# Tuning a minibinder against RuvC

The target is the crossover junction endodeoxyribonuclease RuvC from Candidatus Azambacteria.

Target sequence: MIIMGIDPGDTLIGFGVLSKNSAGLSLVDHGCLKTGPGNAPEKLASLETQLEAVLARHKPDIVGIEELFFFKNAKTVIRVAQARGAIMALCVRKNIRVLEFTPLQIKQAVTGYGRAEKKQVQRMLERIFQLKKPLKQDDAADALAAAWCAAQSYAMLDALR

Starting minibinder: MKKAILKAARRIEKKRGWKVTVDFFKVDGHPFAQISIKSKDDTFPPLYIGLDDDDDKVDDDGFLVNPSNGSVGYIILRLLQ

Predicted complex (target, then binder):
Amino acid sequence: MIIMGIDPGDTLIGFGVLSKNSAGLSLVDHGCLKTGPGNAPEKLASLETQLEAVLARHKPDIVGIEELFFFKNAKTVIRVAQARGAIMALCVRKNIRVLEFTPLQIKQAVTGYGRAEKKQVQRMLERIFQLKKPLKQDDAADALAAAWCAAQSYAMLDALR
Amino acid sequence: MKKAILKAARRIEKKRGWKVTVDFFKVDGHPFAQISIKSKDDTFPPLYIGLDDDDDKVDDDGFLVNPSNGSVGYIILRLLQ
């Protein structure tokens, strides 16, 4: 089973790919997609093309994505919402299950504690995945956290069957 | 809180017949527990519990006082049902 986390940012879209089998959970890949030059529709088209290639390469069964959270910049929220919409629509067209999580749910899944600071989440991810280099704050860290949360949610549903 | 976590792990083992291990560790001075669950045919992703929240109480039944949707405490409750 392949689980992917996606974190749609303003100019960067983070992704993280996990594999779950009977032996456990392992990190397969992680990275970022940059929106290309151009106006907003052209950036969304570039994002969709790049994401489609990543989805074709990894063929995830489940995509985890953080729920949109308002902060102070309305233009950034609108662009993030547009990217989220494109991502979810593409996943549905590809028959990929989309799971959405609040920031609280993701923090609890990674650290067991919903008031965790961003650095605490990053350091737990480095431990969980035995990363040799620190994650940068705006890298794939949030996408990996969403993927981890999705993997736990799926494992719980499977255990209750 | 450590005792309650260990008790919950033993209850899962007894109810499910699975192997449950609990490891305690620190990240940047913050204490954590890792609960690792292995069934006959599967290895569950580890569950992590932060131990430094004084407002969260775990009673003798081994549950976190403040469970929420998708929380580790809620997952443990469902495994014990």
């Amino acid at each position: 089973m392949i689980i992917m986390g996606i974190d749609p940012g303003d100019t960067l879209i983070g992704f993280g790919v996990l594999s779950k089998n009977s032996a456990g959970l392992s990190l397969v890949d992680h990275g970022c997609l940059k929106t290309g030059p151009g106006n907003a529709p052209e950036k969304l088209a570039s994002l969709e093309t790049q994401l489609e290639a990543v989805l074709a390469r990894h063929k995830p069964d489940i995509v985890g994505i953080e729920e949109l959270f308002f902060f102070k910049n309305a233009k950034t929220v609108i662009r993030v919402a547009q990217a989220r919409g494109a991502i979810m629509a593409l996943c549905v067209r590809k028959n990929i299950r989309v799971l959405e999580f609040t920031p609280l749910q993701i923090k609890q899944a990674v650290t067991g504690y919903g008031r965790a600071e961003k650095k605490q989440v990053q350091r737990m991810l480095e431990r969980i995945f035995q990363l040799k280099k620190p994650l940068k704050q705006d890298d794939a860290a949030d996408a990996l956290a969403a993927a981890w949360c999705a993997a736990q949610s799926y494992a719980m549903l499977d255990a209750l069957r | 809180m450590k005792k309650a976590i260990l008790k919950a792990a033993r209850r899962i083992e007894k109810k499910r017949g699975w192997k449950v291990t609990v490891d305690f560790f620190k990240v940047d001075g913050h204490p954590f527990a890792q609960i690792s669950i292995k069934s006959k045919d599967d290895t569950f992703p580890p569950l992590y519990i932060g131990l430094d929240d004084d407002d969260d109480k775990v009673d003798d039944d081994g549950f976190l006082v403040n469970p929420s949707n998708g929380s580790v405490g809620y997952i443990i409750l469902r495994l014990l049902q």

All structures and binding effects described here are computational predictions, not measurements.

## 1. D41E+R78Y

D41E+R78Y is predicted to impair binding, so the starting design remains the reference. There, binder loop residue Asp41 only grazes target Ser22, and Arg78, in the binder's second helix, grazes target Leu160. The mutant cannot be placed reliably on the target, and such faint contacts do not explain the loss.

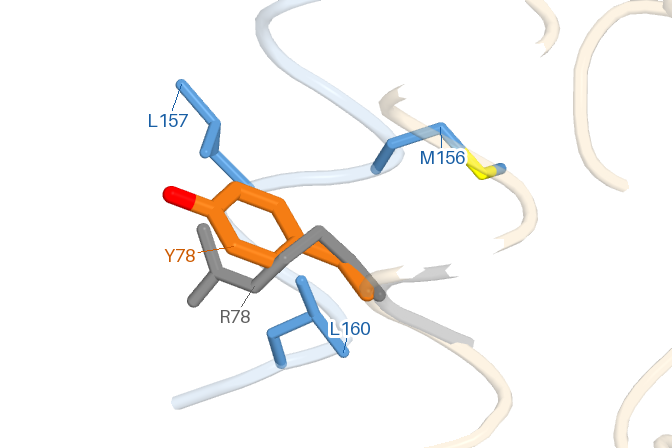
R78Y is shown with the old side chain in gray, the new one in orange, and target Met156, Leu157 and Leu160 in blue. Here and below, any dashes link polar atoms that lie close in one sampled model; a bond that most other predictions lack is treated as absent in the text.

## 2. D28N+T43S+Y48F

With D28N+T43S+Y48F, predicted affinity falls sharply, and no dependable binding mode emerges. In the reference, binder Asp28 forms a salt bridge with target Arg123, and binder Thr43 hydrogen-bonds to target Lys20 and Ser22. Tyr48, on the binder's third strand, lies against target Thr111, Met124, Ile128 and Trp148. The replacements remove a charge, a methyl group and a hydroxyl, respectively, and any could matter.

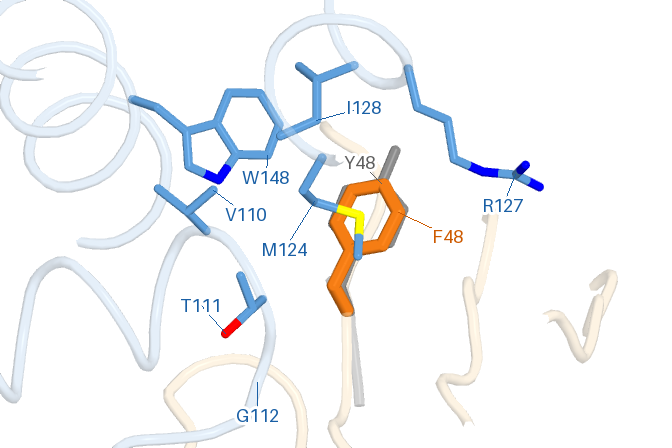
Y48F appears with target Thr111, Met124, Ile128 and Trp148.

## 3. D42E+T43S

D42E+T43S is computed to be unfavorable. In this binder loop, Glu42 preserves the salt bridge to target Lys20. Binder Ser43 keeps a backbone hydrogen bond with target Ser22 but loses threonine's other hydrogen bonds and its contact with target Ala23 and Gly24. Binder Asn69 also loses its bond to target Gln105. Threonine's branched side chain may help shape the loop, though its effect is not isolated.

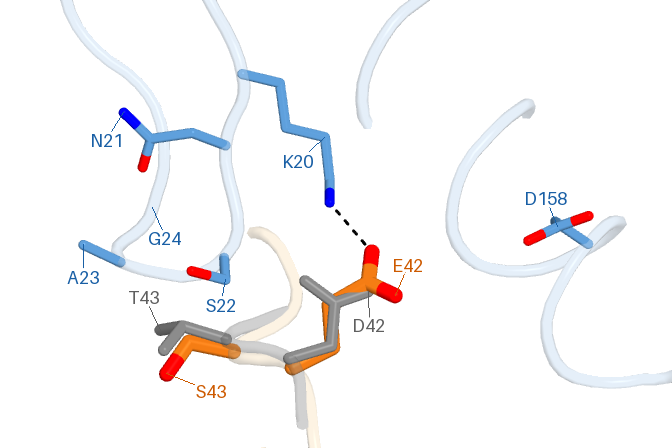
D42E+T43S is drawn with target Lys20 through Gly24 and Asp158.

## 4. P46Y+G70Q

Predicted binding is greatly reduced by P46Y+G70Q. Binder Pro46 rests against target Trp148 and hydrogen-bonds through its backbone to target Gln152, while binder Gly70 brushes target Gln105. The mutant's placement is uncertain. Proline restricts a backbone and glycine permits unusual turns, so either replacement could distort its loop.

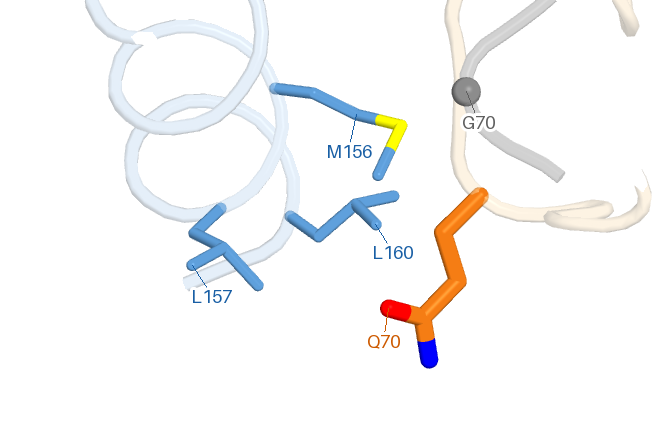
G70Q is overlaid on the reference pose, with target Met156, Leu157 and Leu160.

## 5. Q34N

The Q34N mutant is inferior by the score. Gln34, on the binder's second strand, only just reaches target Arg127, and asparagine carries the same amide on a shorter arm. Reach may matter, but with no trustworthy model of the mutant complex, the cause stays open.

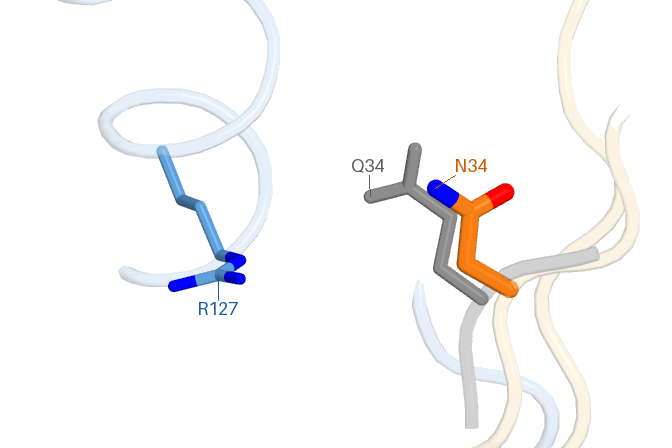
Q34N is shown with target Arg127.

## 6. F32L

F32L is predicted to improve binding and becomes the reference. Phe32, on the binder's second strand, presses against target Thr111 and Met124, which the smaller leucine only skims. Nearby, binder Val27 gains contact with target Met124, while binder His30 and the Pro31 backbone engage target Tyr113. In exchange, binder Phe25 leaves target Met124, and binder Tyr48 loses its contact with target Thr111 and its backbone bond to Gly112. A smaller hydrophobic side chain may let the strand settle toward target Tyr113.

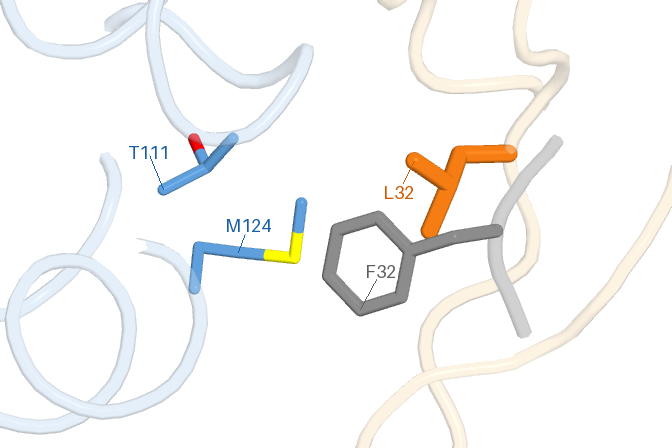
F32L appears with target Thr111 and Met124.

## 7. F44P+P46T+G73T

Predicted affinity drops steeply for F44P+P46T+G73T, which has no reliable bound arrangement. In the reference, binder Phe44 covers Ala155, Met156 and Ala159 on a target helix, and binder Pro46 meets target Trp148 and Gln152. Binder Gly73 has no stable partner. Disturbed hydrophobic contact along the loop is a plausible cause, but the replacements cannot be separated here.

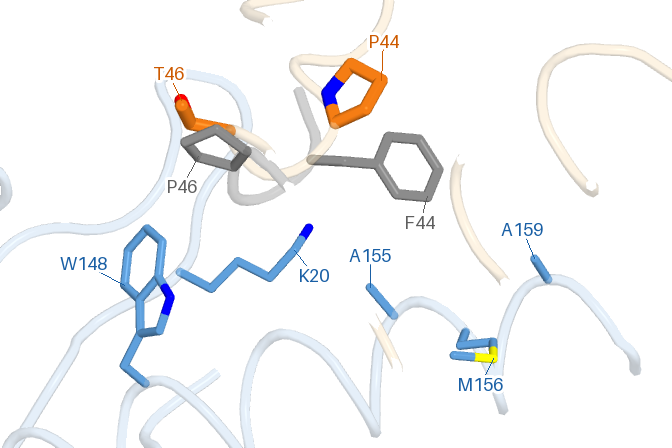
F44P+P46T is drawn with target Trp148, Ala155, Met156 and Ala159.

## 8. P31S+D52M

P31S+D52M is computed to be strongly unfavorable. Binder Pro31, on the second strand, and Asp52, in a loop, both hydrogen-bond to target Tyr113 through their backbones. The mutant's contacts cannot be read with confidence. Side chains influence backbone shape, so losing a rigid ring or a short polar group might put those bonds out of alignment.

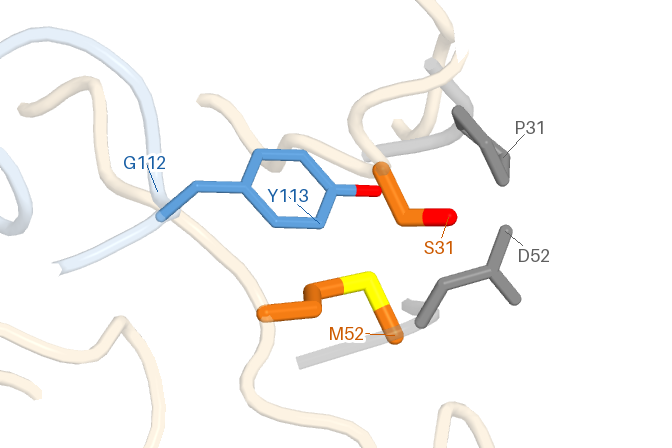
P31S+D52M is superimposed on the reference pose, with target Gly112 and Tyr113.

## 9. F44P

On its own, F44P reduces predicted binding. Binder Pro44 still meets target Ala155 and Met156 but falls short of Ala159, which binder Trp18 now touches. Binder Thr43 loses its backbone bond to target Lys20 and its contact with Ala23, and binder Pro45 also leaves that lysine. Proline seems both to cover less of the hydrophobic patch and to unsettle its neighbors.

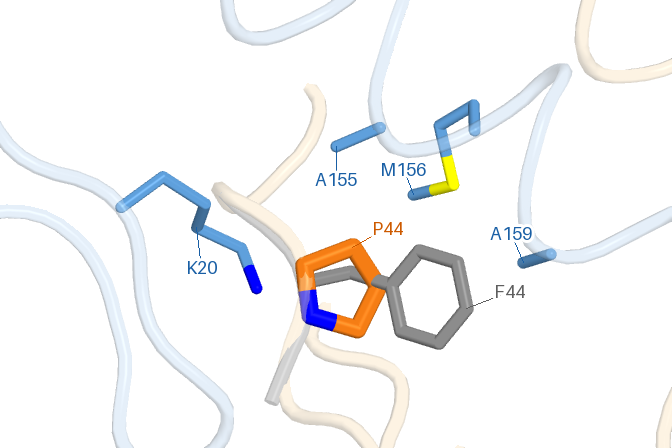
F44P is shown with target Lys20, Ala155, Met156 and Ala159.

## 10. G50F

G50F is predicted to impair binding severely. Gly50, on the binder's third strand, makes a backbone-to-backbone hydrogen bond with target Gly112, and the mutant finds no convincing fit. Glycine allows chains to approach closely, so there is probably no room here for an aromatic ring.

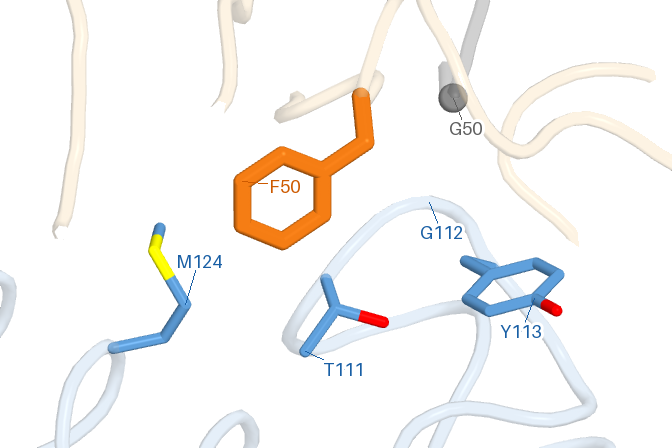
G50F appears with target Thr111, Gly112, Tyr113 and Met124.

## 11. D53Q+L79H

D53Q+L79H is far inferior by the score, and its position on the target is unresolved. Binder loop residue Asp53 lies against target Tyr113 and hydrogen-bonds to the backbone of target Gly114. Leu79, in the binder's second helix, contacts target Met156 and Leu160. A longer, neutral glutamine could disturb the former site, and polar histidine may suit the oily latter site poorly.

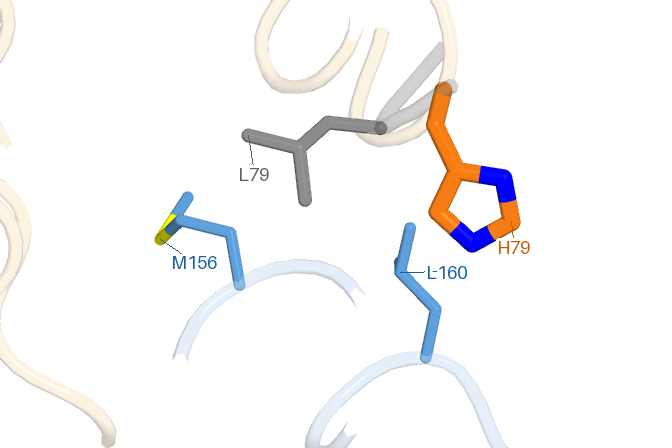
L79H is laid over the reference pose, with target Met156 and Leu160.

## 12. S71I+G73T

Predicted affinity rises with S71I+G73T, and both replacements join F32L in the reference. In the binder's second helix, Ser71 hardly reaches target Gln108, whereas Ile71 bonds to it through the backbone and nestles against target Phe101 and Gln105. Binder Thr73, like the glycine before it, makes no lasting contact. The added nonpolar contact may outweigh the loss of the hydrogen bond from binder Asp53 to target Gly114 and the salt bridge from binder Asp55 to target Arg115. Thr73 could also help indirectly.

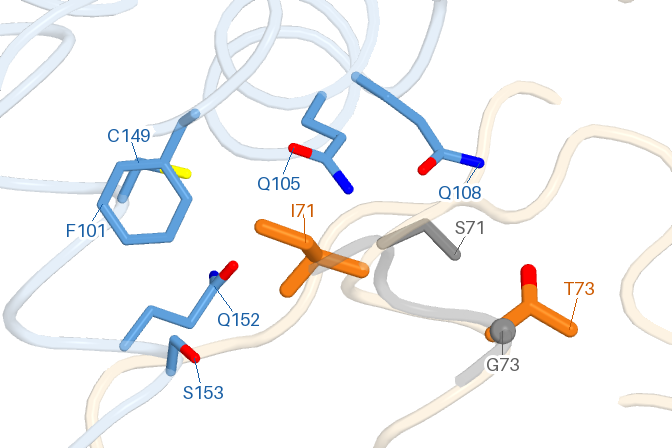
S71I+G73T is drawn with target Phe101, Gln105, Gln108 and Gln152.

## 13. F44P+G50F

F44P+G50F greatly lowers predicted affinity and yields no credible complex. Each replacement is unfavorable alone in the previous reference. The same liabilities probably apply: less cover for the patch around target Met156, and crowding where binder Gly50 pairs with target Gly112.

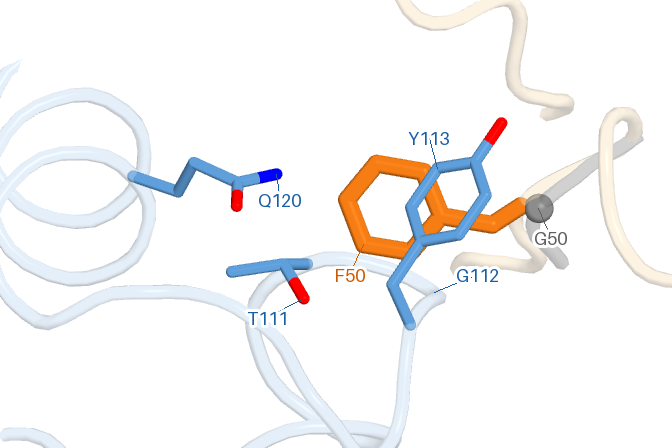
G50F is overlaid on the reference pose, with target Thr111, Gly112, Tyr113 and Gln120.

## 14. L32I+Y48W+I71N

L32I+Y48W+I71N is superior by the score and becomes the reference, with Thr73 retained. The larger ring of binder Trp48 keeps contact with target Met124, Ile128 and Trp148 and adds Val110. Binder Asn71 preserves isoleucine's contacts, reaches target Cys149 and hydrogen-bonds to target Ser153, as suits an amide in a partly polar site. Binder Ile32 touches target Tyr113, as leucine does, but gives up Met124.

Elsewhere, binder Trp18 and Pro45 gain target Ala159 and Ala151, respectively, while binder Phe25, Val27 and His30 shed contacts. Binder Asp42 also comes near the like-charged target Asp158. This mutant alone cannot show which replacement supplies the net gain.

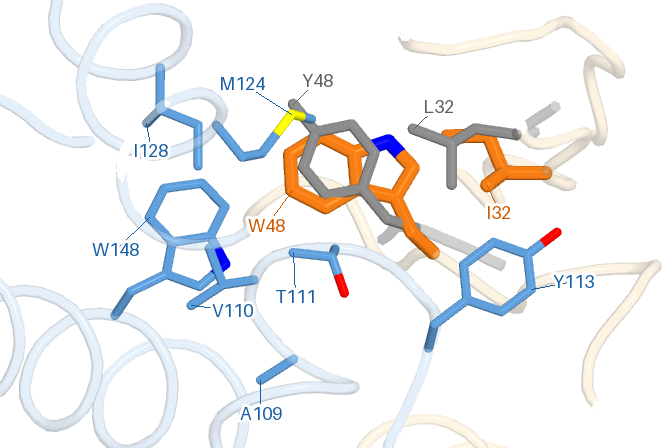
L32I+Y48W is shown with target Val110, Tyr113, Met124, Ile128 and Trp148.

## 15. V27L+D54P

V27L+D54P is computed to be highly unfavorable. On the binder's first strand, Val27 skims target Met124 and Arg127, while the longer Leu27 presses on target Thr111 and Met124. Binder Pro54 loses aspartate's faint contact with target Arg115. The binder shifts, gaining contacts through its Phe25 and Thr43 but parting its Pro45 from target Ala151 and its Asn71 from target Phe101. Extra contact at one edge may come at the expense of the overall fit.

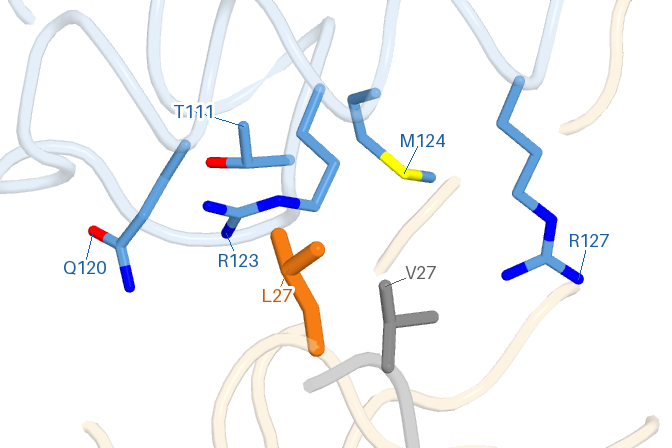
V27L appears with target Thr111, Met124 and Arg127.

## 16. W48Y

Predicted binding is reduced by the reversion W48Y. Binder Tyr48 still meets target Met124, Ile128 and Trp148 but misses Val110. Binder Phe25 and Thr43 regain contacts, while binder Trp18 and Phe44 lose target Ala159 and Ala155, respectively. This single replacement isolates a benefit of tryptophan, probably because it fills the hydrophobic pocket more completely.

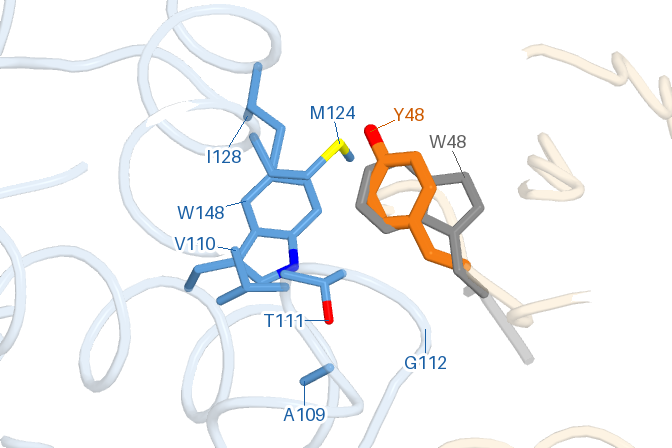
W48Y is drawn with target Val110, Met124, Ile128 and Trp148.

## 17. W48Y+D54P+N71I

Predicted affinity falls with W48Y+D54P+N71I. Binder Tyr48 again misses target Val110, binder Ile71 lacks asparagine's links to target Cys149 and Ser153, and binder Pro54 has no regular partner. Binder Thr73 also loses the hydrogen bonds it makes to target Gln108 in the reference, and gains at binder Phe25 and Asp28 apparently do not compensate. Since W48Y is unfavorable alone, the cost of the other replacements remains uncertain.

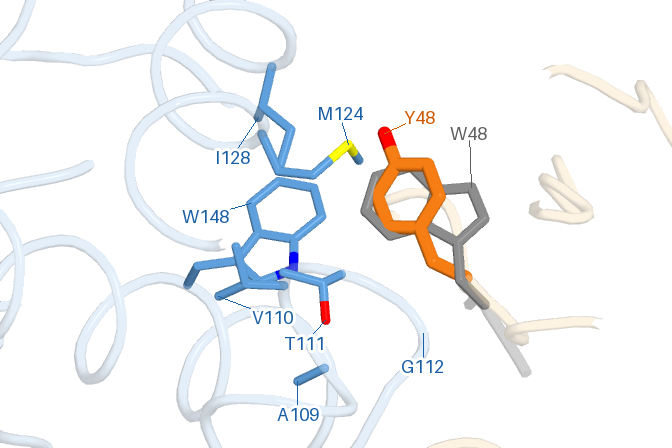
W48Y is shown with target Val110, Thr111, Met124, Ile128 and Trp148.

## 18. W18F+F44P+P46T

W18F+F44P+P46T is predicted to impair binding greatly, and no well-defined complex results. In the reference, binder loop residues Trp18 and Phe44 share target Ala159, and binder Pro46 lies against target Trp148. Shrinking both aromatic side chains while moving the proline may erode this hydrophobic surface and reshape the loop.

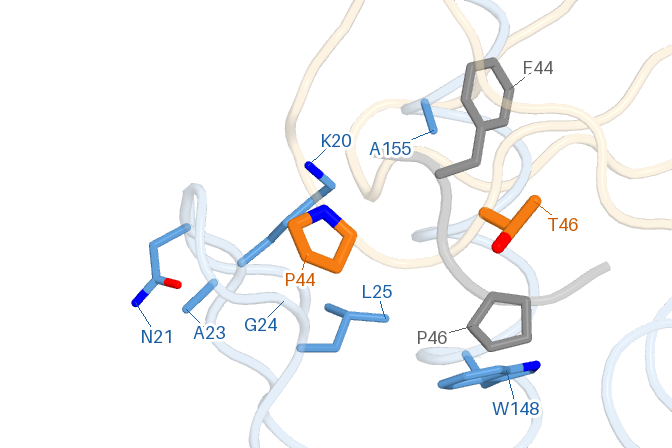
F44P+P46T is superimposed on the reference pose, with target Lys20, Leu25, Trp148 and Ala155.

## The resulting design and what RuvC wants

The best design is mutant 14, which carries F32I+Y48W+S71N+G73T relative to the start. It is far superior to the starting design by the score, and its interface is predicted with confidence.

Final sequence: MKKAILKAARRIEKKRGWKVTVDFFKVDGHPIAQISIKSKDDTFPPLWIGLDDDDDKVDDDGFLVNPSNGNVTYIILRLLQ

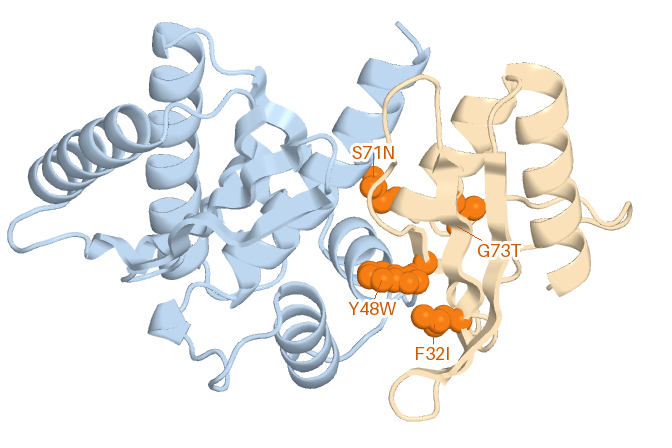
The final complex shows the target in pale blue, the binder in pale orange, and side chains that differ from the start as orange spheres.

The predictions favor a large aromatic side chain at binder position 48, with tryptophan preferred to tyrosine against target Val110, Met124, Ile128 and Trp148. Beside it, they favor keeping the binder's Phe44, Pro45 and Pro46 loop along the target helix that runs through Trp148 and Ala159. Binder position 50 is best left as glycine, pairing with target Gly112, and position 32 suits a medium aliphatic side chain near target Tyr113.

Other preferences rest on combined replacements and are less certain. The favored design offers polar Asn71 and Thr73 to target Ser153 and Gln108, and nonpolar Leu79 to target Leu160. It also keeps its Thr43, with its Asp28 and Asp42 opposite target Arg123 and Lys20.

On the binder, the predictions argue against bulk at position 50, proline at 44 and shortening Gln34 to asparagine. Every mutant that replaces Pro46 also fares badly, though always alongside other changes. Added bulk at the edge, as at position 27, calls for caution, since a new contact may be worth little if the rest of the interface moves to make room for it.